# Redesigning a minibinder against penicillin-binding protein 4

Our target was penicillin-binding protein 4 from Lentisphaerota.

Target sequence: MSEIDAILQAEIDDRVINGAAVLAGTVDDDVFSLCVGHAENTRQVPMHLDTIIDVASVTKAAAGVTALLVCHSRGLIDFDAPFTEYLPDFQAKLFRPITVRELANHTSGFGDVPGQKQRLYFDESGAQMLRSMLITPPPRPPTAHADYACWNYILLAMILERCTGSSFPDFCEKEIFQPLGMADSRLGQSPPTGGQERLAQTMGTDAPGQISDFVAARIYRDGGSTANAGLFTTALDLSKLLRCYLRHGAVPGRPRLFSEASFAEAAPDRQSQVDGYRRLGWAIWDKWLHEDAFGSVLLHSGWSGQTILMHLPRKFFAIVLTTRCGDYERAKRSRFAIIERLLR

Starting binder: MIRFFDFDDDDSEEENKMAKDIVLVLKYMAKKSGDEELIEELADILEELYKSGKLMKYFGYDEDEFNPFLSFMMYLFFNKTLEEIIDFFKNLL

Every structure and binding effect you will meet here was computed, and none was measured.

## Round 1

The likely effect of p.Glu63Ile with p.Phe66Val was that binding got neither stronger nor weaker. Binder loop position 63 only grazed the target's Tyr148, before and after. The smaller Val66 left target Trp303, apparently at little cost. We kept the starting design.

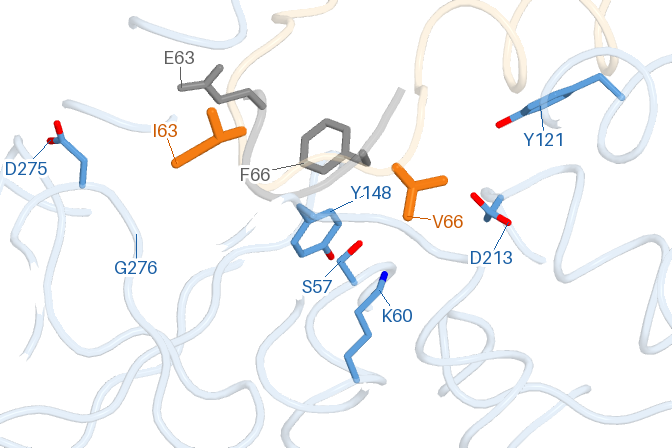
The p.Phe66Val and p.Glu63Ile sites near target Tyr148 and Asp213, with old side chains gray, new ones orange and target residues blue. These views use one predicted model apiece and draw its polar contacts as dashes; a bond that most other predictions lack is treated as absent in the text.

## Round 2

Together, p.Asp64Ser, p.Glu65Met, p.Phe72Met and p.Met74Trp were a large predicted loss for binding. No reliable complex emerged, and we dropped them. The binder's Phe72 had rested on target Gly204, and its Met74 against Tyr121, Phe122 and Phe214. Perhaps tryptophan crowded that aromatic patch, but we could not separate the mutations.

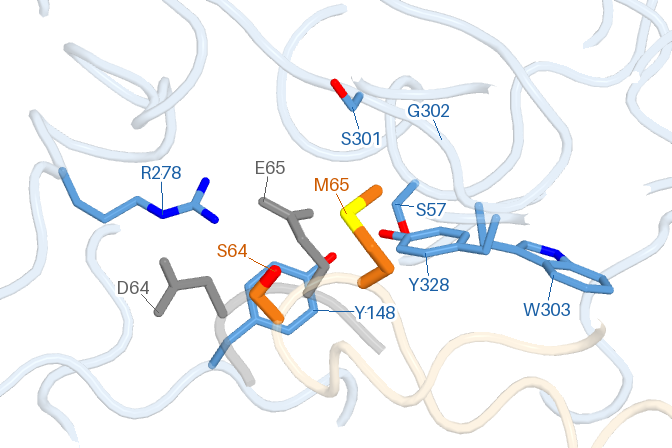
The p.Glu65Met and p.Asp64Ser sites near target Ser57, Tyr148 and Trp303.

## Round 3

For p.Asp21Asn with p.Tyr28Ala, the computed effect was strongly unfavorable for binding. The model could not place this binder with confidence. Its first helix had offered Asp21 as a salt bridge to target Lys117, and Tyr28 as cover for Phe122. Losing either the charge or the ring could have mattered. Neither mutation stayed.

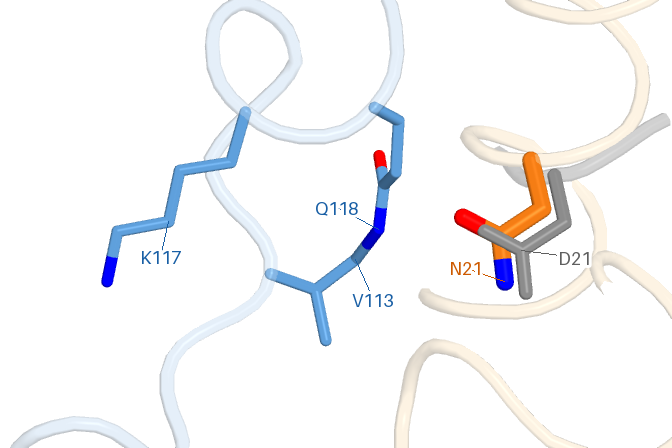
The p.Asp21Asn site beside target Lys117 and Gln118.

## Round 4

Here was my read on p.Glu63Ala, p.Asp64Leu, p.Tyr75Gly and p.Lys80Ser: probably no real difference in predicted affinity. The binder lost both a hydrogen bond and a salt bridge to target Asp206, plus a salt bridge to Lys332. Its new Ala63 and Leu64 settled against target Tyr328, which may have compensated. The starting design remained the best design so far.

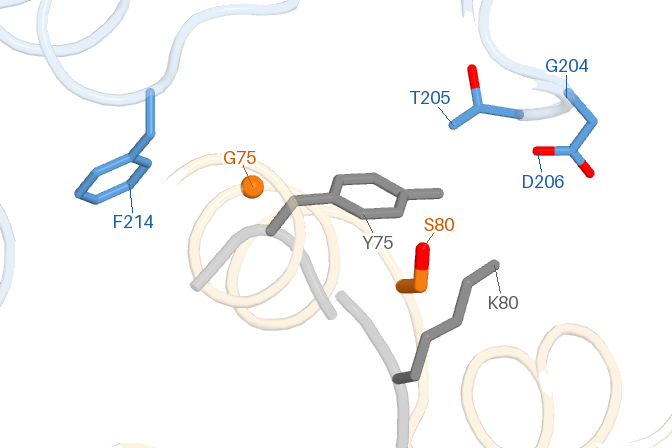
The p.Tyr75Gly and p.Lys80Ser sites near target Asp206 and Phe214.

## Round 5

The expected effect of p.Leu24Met with p.Tyr75Leu was that binding got stronger. In the binder's fourth helix, Tyr75 had hydrogen-bonded to target Asp206; Leu75 lay instead against Ser212, Asp213 and Phe214, where a compact hydrophobic group may have fitted better. Binder Met24 kept the contacts with target Lys117 and Phe122. Neither mutation earned sole credit, and we carried both forward as the best design so far.

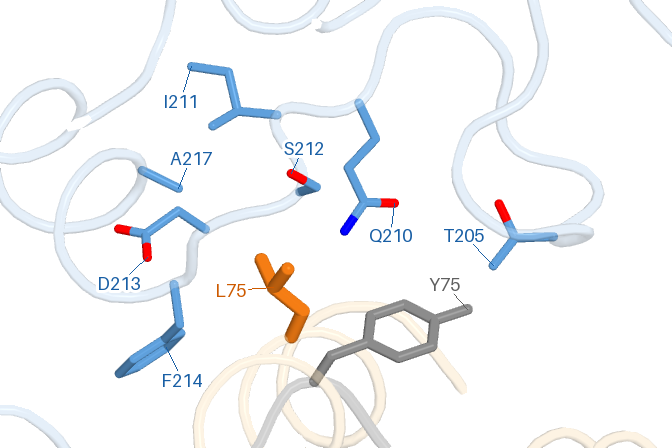
The p.Tyr75Leu site near target Ser212, Asp213 and Phe214.

## Round 6

The set p.Glu65Gly, p.Asn67Gln, p.Asn79Tyr and p.Phe88Val was a modelled loss for binding. Binder Glu65 had been hydrogen-bonding to target Ser57 and touching Trp303, and glycine did neither. Binder Tyr58 also lost its hydrogen bond to the target's Met203 backbone. New contacts from binder Gln67 and Tyr79 apparently fell short, so we moved on without these mutations.

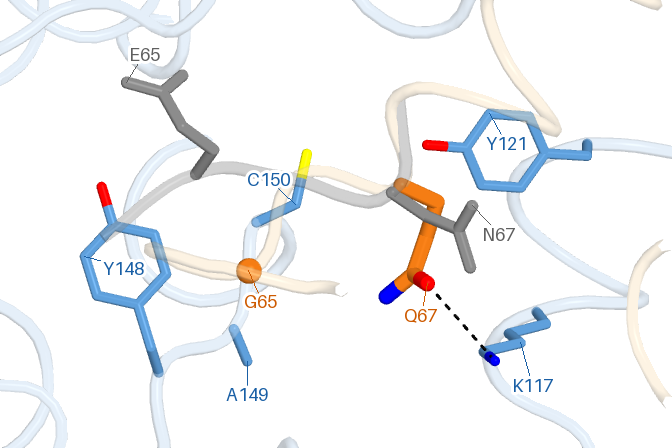
The p.Glu65Gly and p.Asn67Gln sites near target Tyr121 and Tyr148, with the old binder overlaid on the new pose.

## Round 7

With p.Tyr28Gly and p.Asp64Met, the predicted effect was unfavorable for binding. Target Phe122 lost two binder partners, Tyr28 and Val25, while binder position 64 had little contact to lose. As in round 3, I suspected the missing ring, though glycine can also loosen a helix. We discarded the pair.

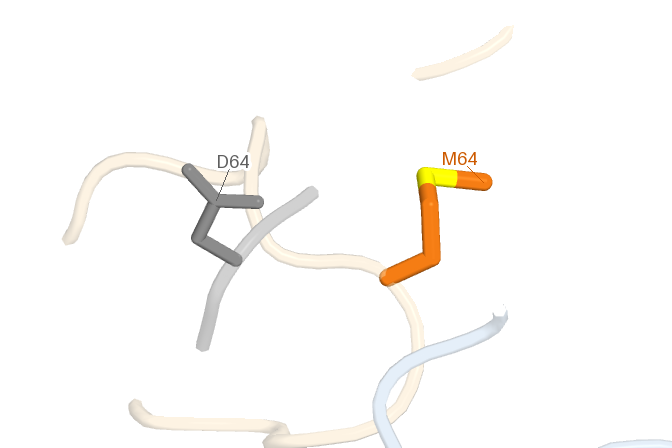
The p.Asp64Met site, with the old binder overlaid on the new pose and no target residue near enough to draw.

## Round 8

My read on p.Phe59Tyr, p.Glu63Arg, p.Leu75Gln and p.Asn79His was a probable large loss in computed affinity. Binder Phe59 had held target Trp303 through packing and a backbone hydrogen bond; tyrosine merely brushed it. Binder Gln75 found the target's Ile211 backbone, but put a polar group beside Phe214. Either change could have hurt, and the set was left behind.

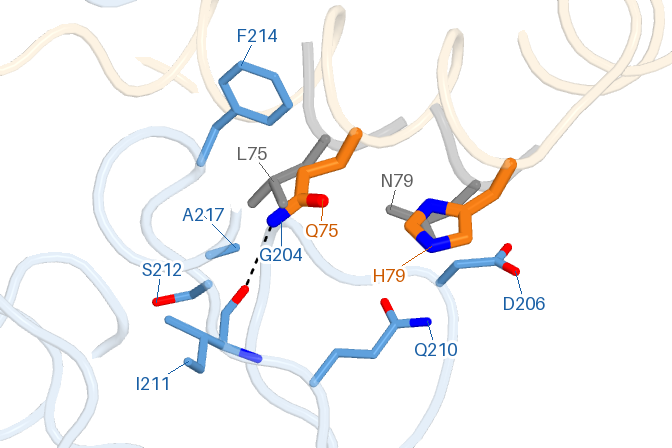
The p.Leu75Gln and p.Asn79His sites near target Asp206, Ile211 and Phe214.

## Round 9

The likely effect of p.Asp11Pro, p.Glu65Ser, p.Ser71Asn and p.Phe78Pro was tighter predicted binding. Binder Ser71 had hydrogen-bonded to the backbone of target Phe214; the longer Asn71 reached that of Ser212 as well. In the binder's loop, Asp64 now formed salt bridges with target Arg278 and Lys332, and Phe66 nestled against Leu120, Tyr148, Ala149 and Cys150.

These gains may have outweighed losing the target contacts at Ser57, from binder position 65, and Phe214, from position 78. Neither proline held a steady contact. All four mutations entered the best design so far.

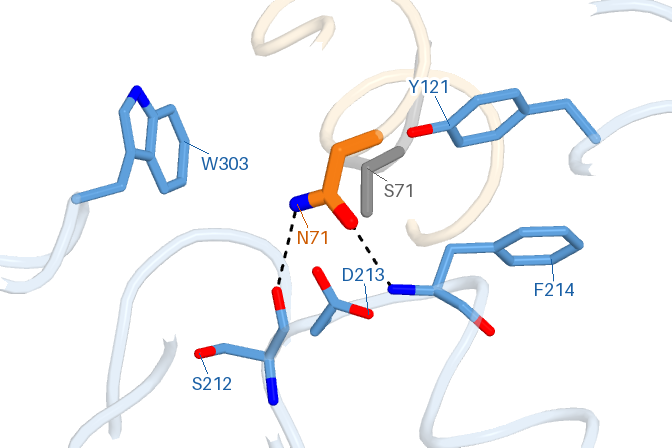
The p.Ser71Asn site beside target Ser212, Asp213 and Phe214.

## Round 10

Combined, p.Tyr58Phe, p.Phe66Lys, p.Asn67Ser and p.Pro68Ala were a large computed loss for binding. Binder Phe58 kept tyrosine's contacts, while Lys66 traded packing for a salt bridge to target Asp147. Binder Ser67 no longer reached target Lys117. Ala68 still touched target Trp303, but lacked proline's rigidity at the start of the binder's fourth helix. We kept none of them.

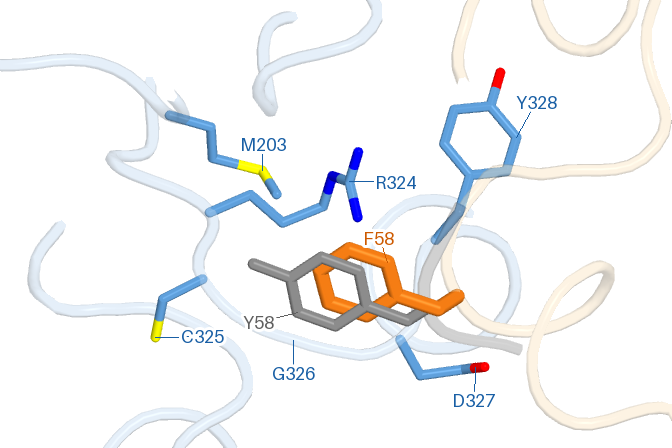
The p.Tyr58Phe site near target Met203, Arg324 and Gly326.

## Round 11

For p.Asp64Glu, p.Phe66Lys, p.Asn67Ser and p.Leu75Met, the modelled effect was very unfavorable for binding. With no trustworthy pose, we had no new contacts to examine. All four binder positions had been engaged, including Asp64 with target Arg278 and Lys332, and Leu75 with Phe214. The best design so far stood.

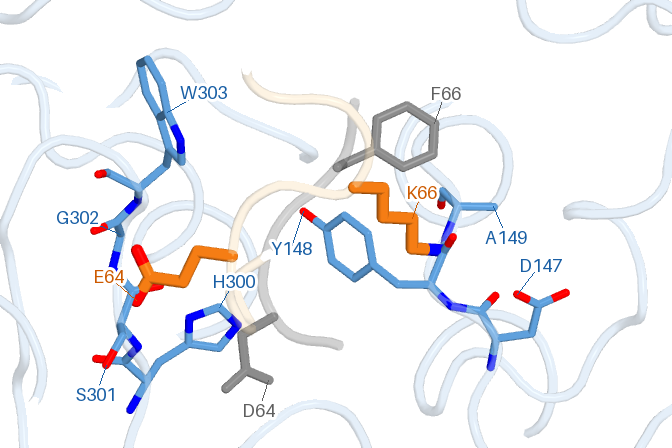
The p.Asp64Glu and p.Phe66Lys sites near target Asp147 and Tyr148, with the variant overlaid on the earlier design's pose.

## Round 12

Here was my read on p.Met56Gln with p.Asn71Asp: probably a loss in predicted affinity. Binder position 56 had no steady contact either way, so look at 71. Aspartate gained a hydrogen bond to target Tyr121, but lost the one to Ser212 and put a negative charge near Asp213. Repulsion seemed a plausible cause, and we declined both mutations.

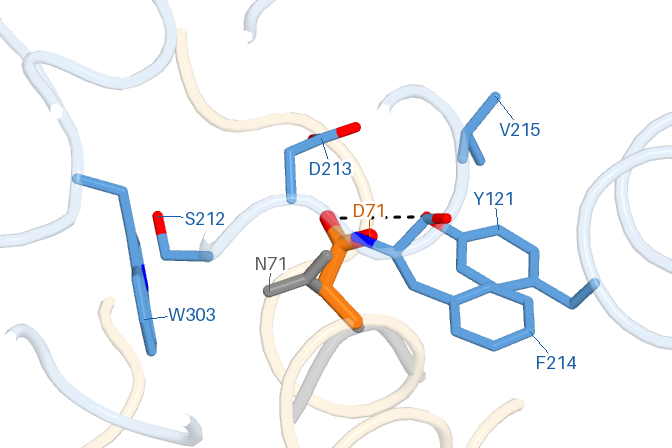
The p.Asn71Asp site among target Tyr121, Ser212 and Asp213.

## Round 13

The expected effect of p.Met56Gln, p.Asp64Glu, p.Phe66Lys and p.Asn71Asp was that binding got much weaker. No dependable complex was found. This was round 12 plus two binder loop mutations, so disturbing the contacts around target Arg278 and Tyr148 probably deepened the damage. Nothing was carried forward.

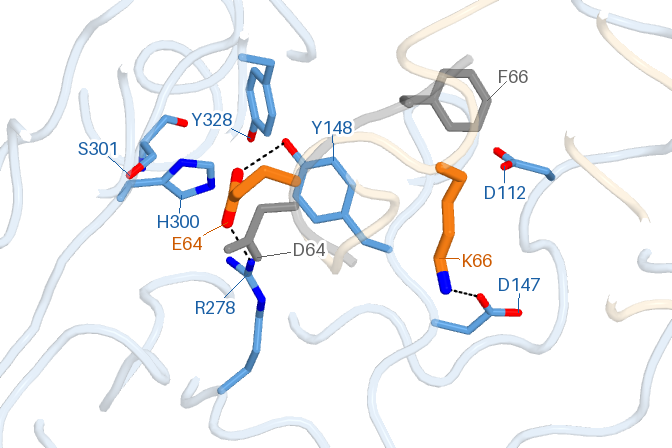
The p.Asp64Glu and p.Phe66Lys sites near target Asp147, Tyr148 and Arg278.

## Round 14

The pair p.Asp62Ile and p.Leu75Phe was a large predicted loss for binding. Binder Ile62 could neither hydrogen-bond to target Tyr328 nor pair with Lys332, and binder Asp64 lost its salt bridges too. The binder's Phe75 touched more of the target than leucine had, yet that did not rescue the design. We set it aside.

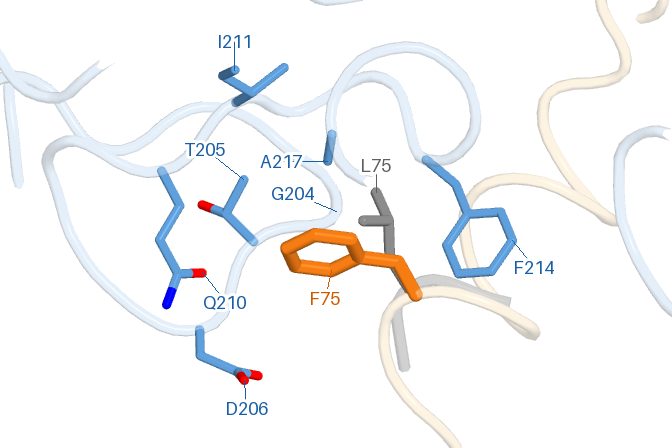
The p.Leu75Phe site near target Gly204, Gln210 and Phe214.

## Round 15

With p.Asp64Glu and p.Asn71Asp, the computed effect was strongly unfavorable for binding. Binder Asp71 behaved as in round 12. Binder Glu64 kept target Lys332 but lost Arg278, while staying near the negative Asp286. The steeper fall than in round 12 suggested that one extra methylene mattered here. We kept neither mutation.

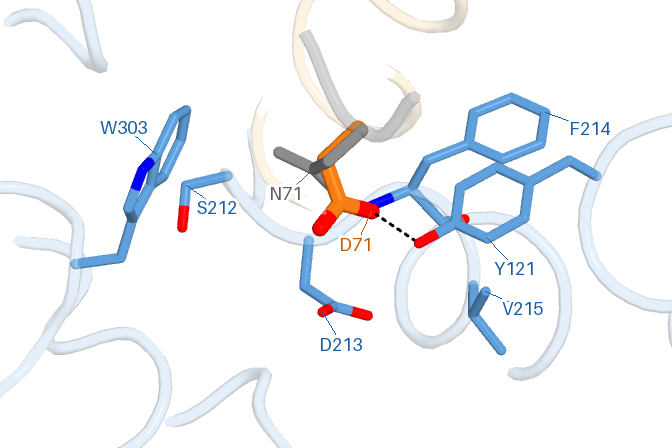
The p.Asn71Asp site near target Tyr121, Asp213 and Phe214.

## Round 16

My read on p.Asp9Asn, p.Tyr58Phe, p.Phe66Lys and p.Asn91Ser was that predicted affinity probably did not really change. Binder positions 9 and 91 had no steady contacts, Phe58 preserved the old ones, and Lys66 paired with target Asp147 while touching Tyr148. Now recall round 10, which shared those two interface mutations: suspicion there shifted to p.Asn67Ser and p.Pro68Ala. The best design so far stayed unchanged.

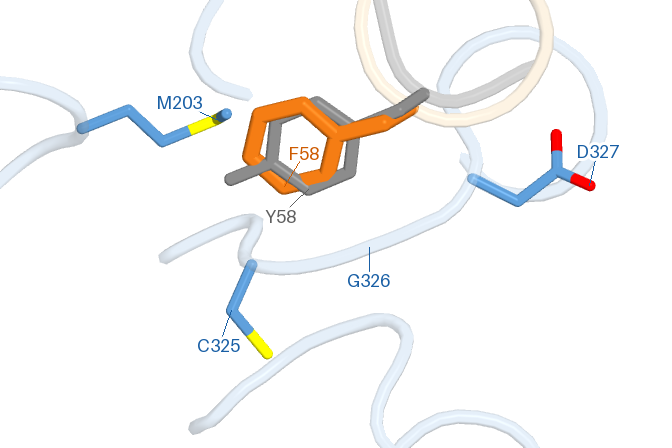
The p.Tyr58Phe site beside target Met203, Cys325 and Gly326.

## Round 17

The likely effect of p.Phe72Asn with p.Leu75His was much weaker modelled binding. Both binder positions lost contact with target Gly204. Binder His75 hydrogen-bonded to the target's Ile211 backbone, as glutamine had in round 8, and again that bond apparently could not make up for lost hydrophobic packing. We rejected the pair.

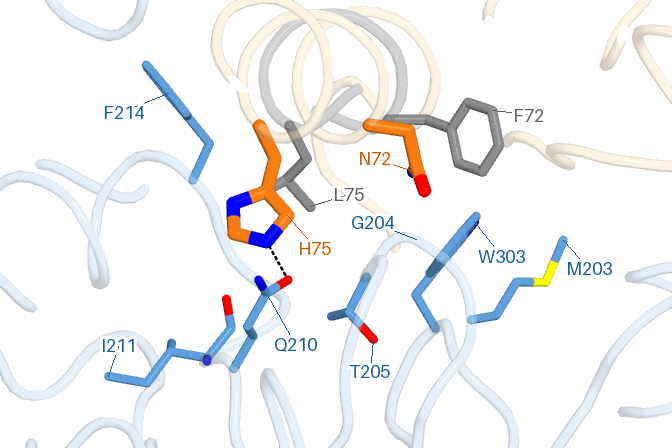
The p.Leu75His and p.Phe72Asn sites near target Gly204, Ile211 and Phe214.

## What this target wants

The best design overall came from round 9 and included the round 5 mutations. It was predicted to bind far better than the start, with a confidently modelled interface.

Final binder: MIRFFDFDDDPSEEENKMAKDIVMVLKYMAKKSGDEELIEELADILEELYKSGKLMKYFGYDEDSFNPFLNFMMLLFPNKTLEEIIDFFKNLL

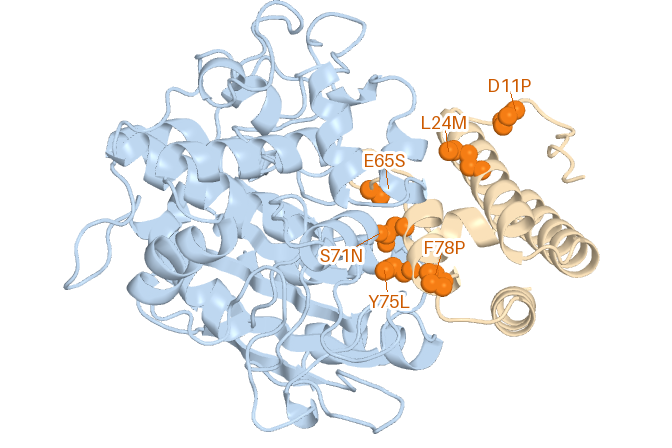
The whole final complex, with the target pale blue, the binder pale orange and side chains that differ from the start as orange spheres.

So what did the predictions favor? Mutations always came in groups, so take these as inferences. First came hydrophobic cover: binder Met24, Tyr28, Leu70 and Met74 around target Phe122; binder Phe59, Pro68 and Phe72 against target Trp303; and leucine at binder position 75 beside target Phe214.

Second came well-placed polar groups: a neutral asparagine at binder position 71 for the target's Ser212 and Phe214 backbone, Asp21 facing target Lys117, and short aspartates at 62 and 64 facing target Lys332, with the latter also reaching Arg278. Binder position 58 tolerated either aromatic ring tried, and 66 could accept lysine.

The predictions argued against stripping the ring from binder position 28, adding negative charge at 71, lengthening Asp64, making 62 hydrophobic, shrinking 67 and 68 together, or putting glutamine or histidine at 75.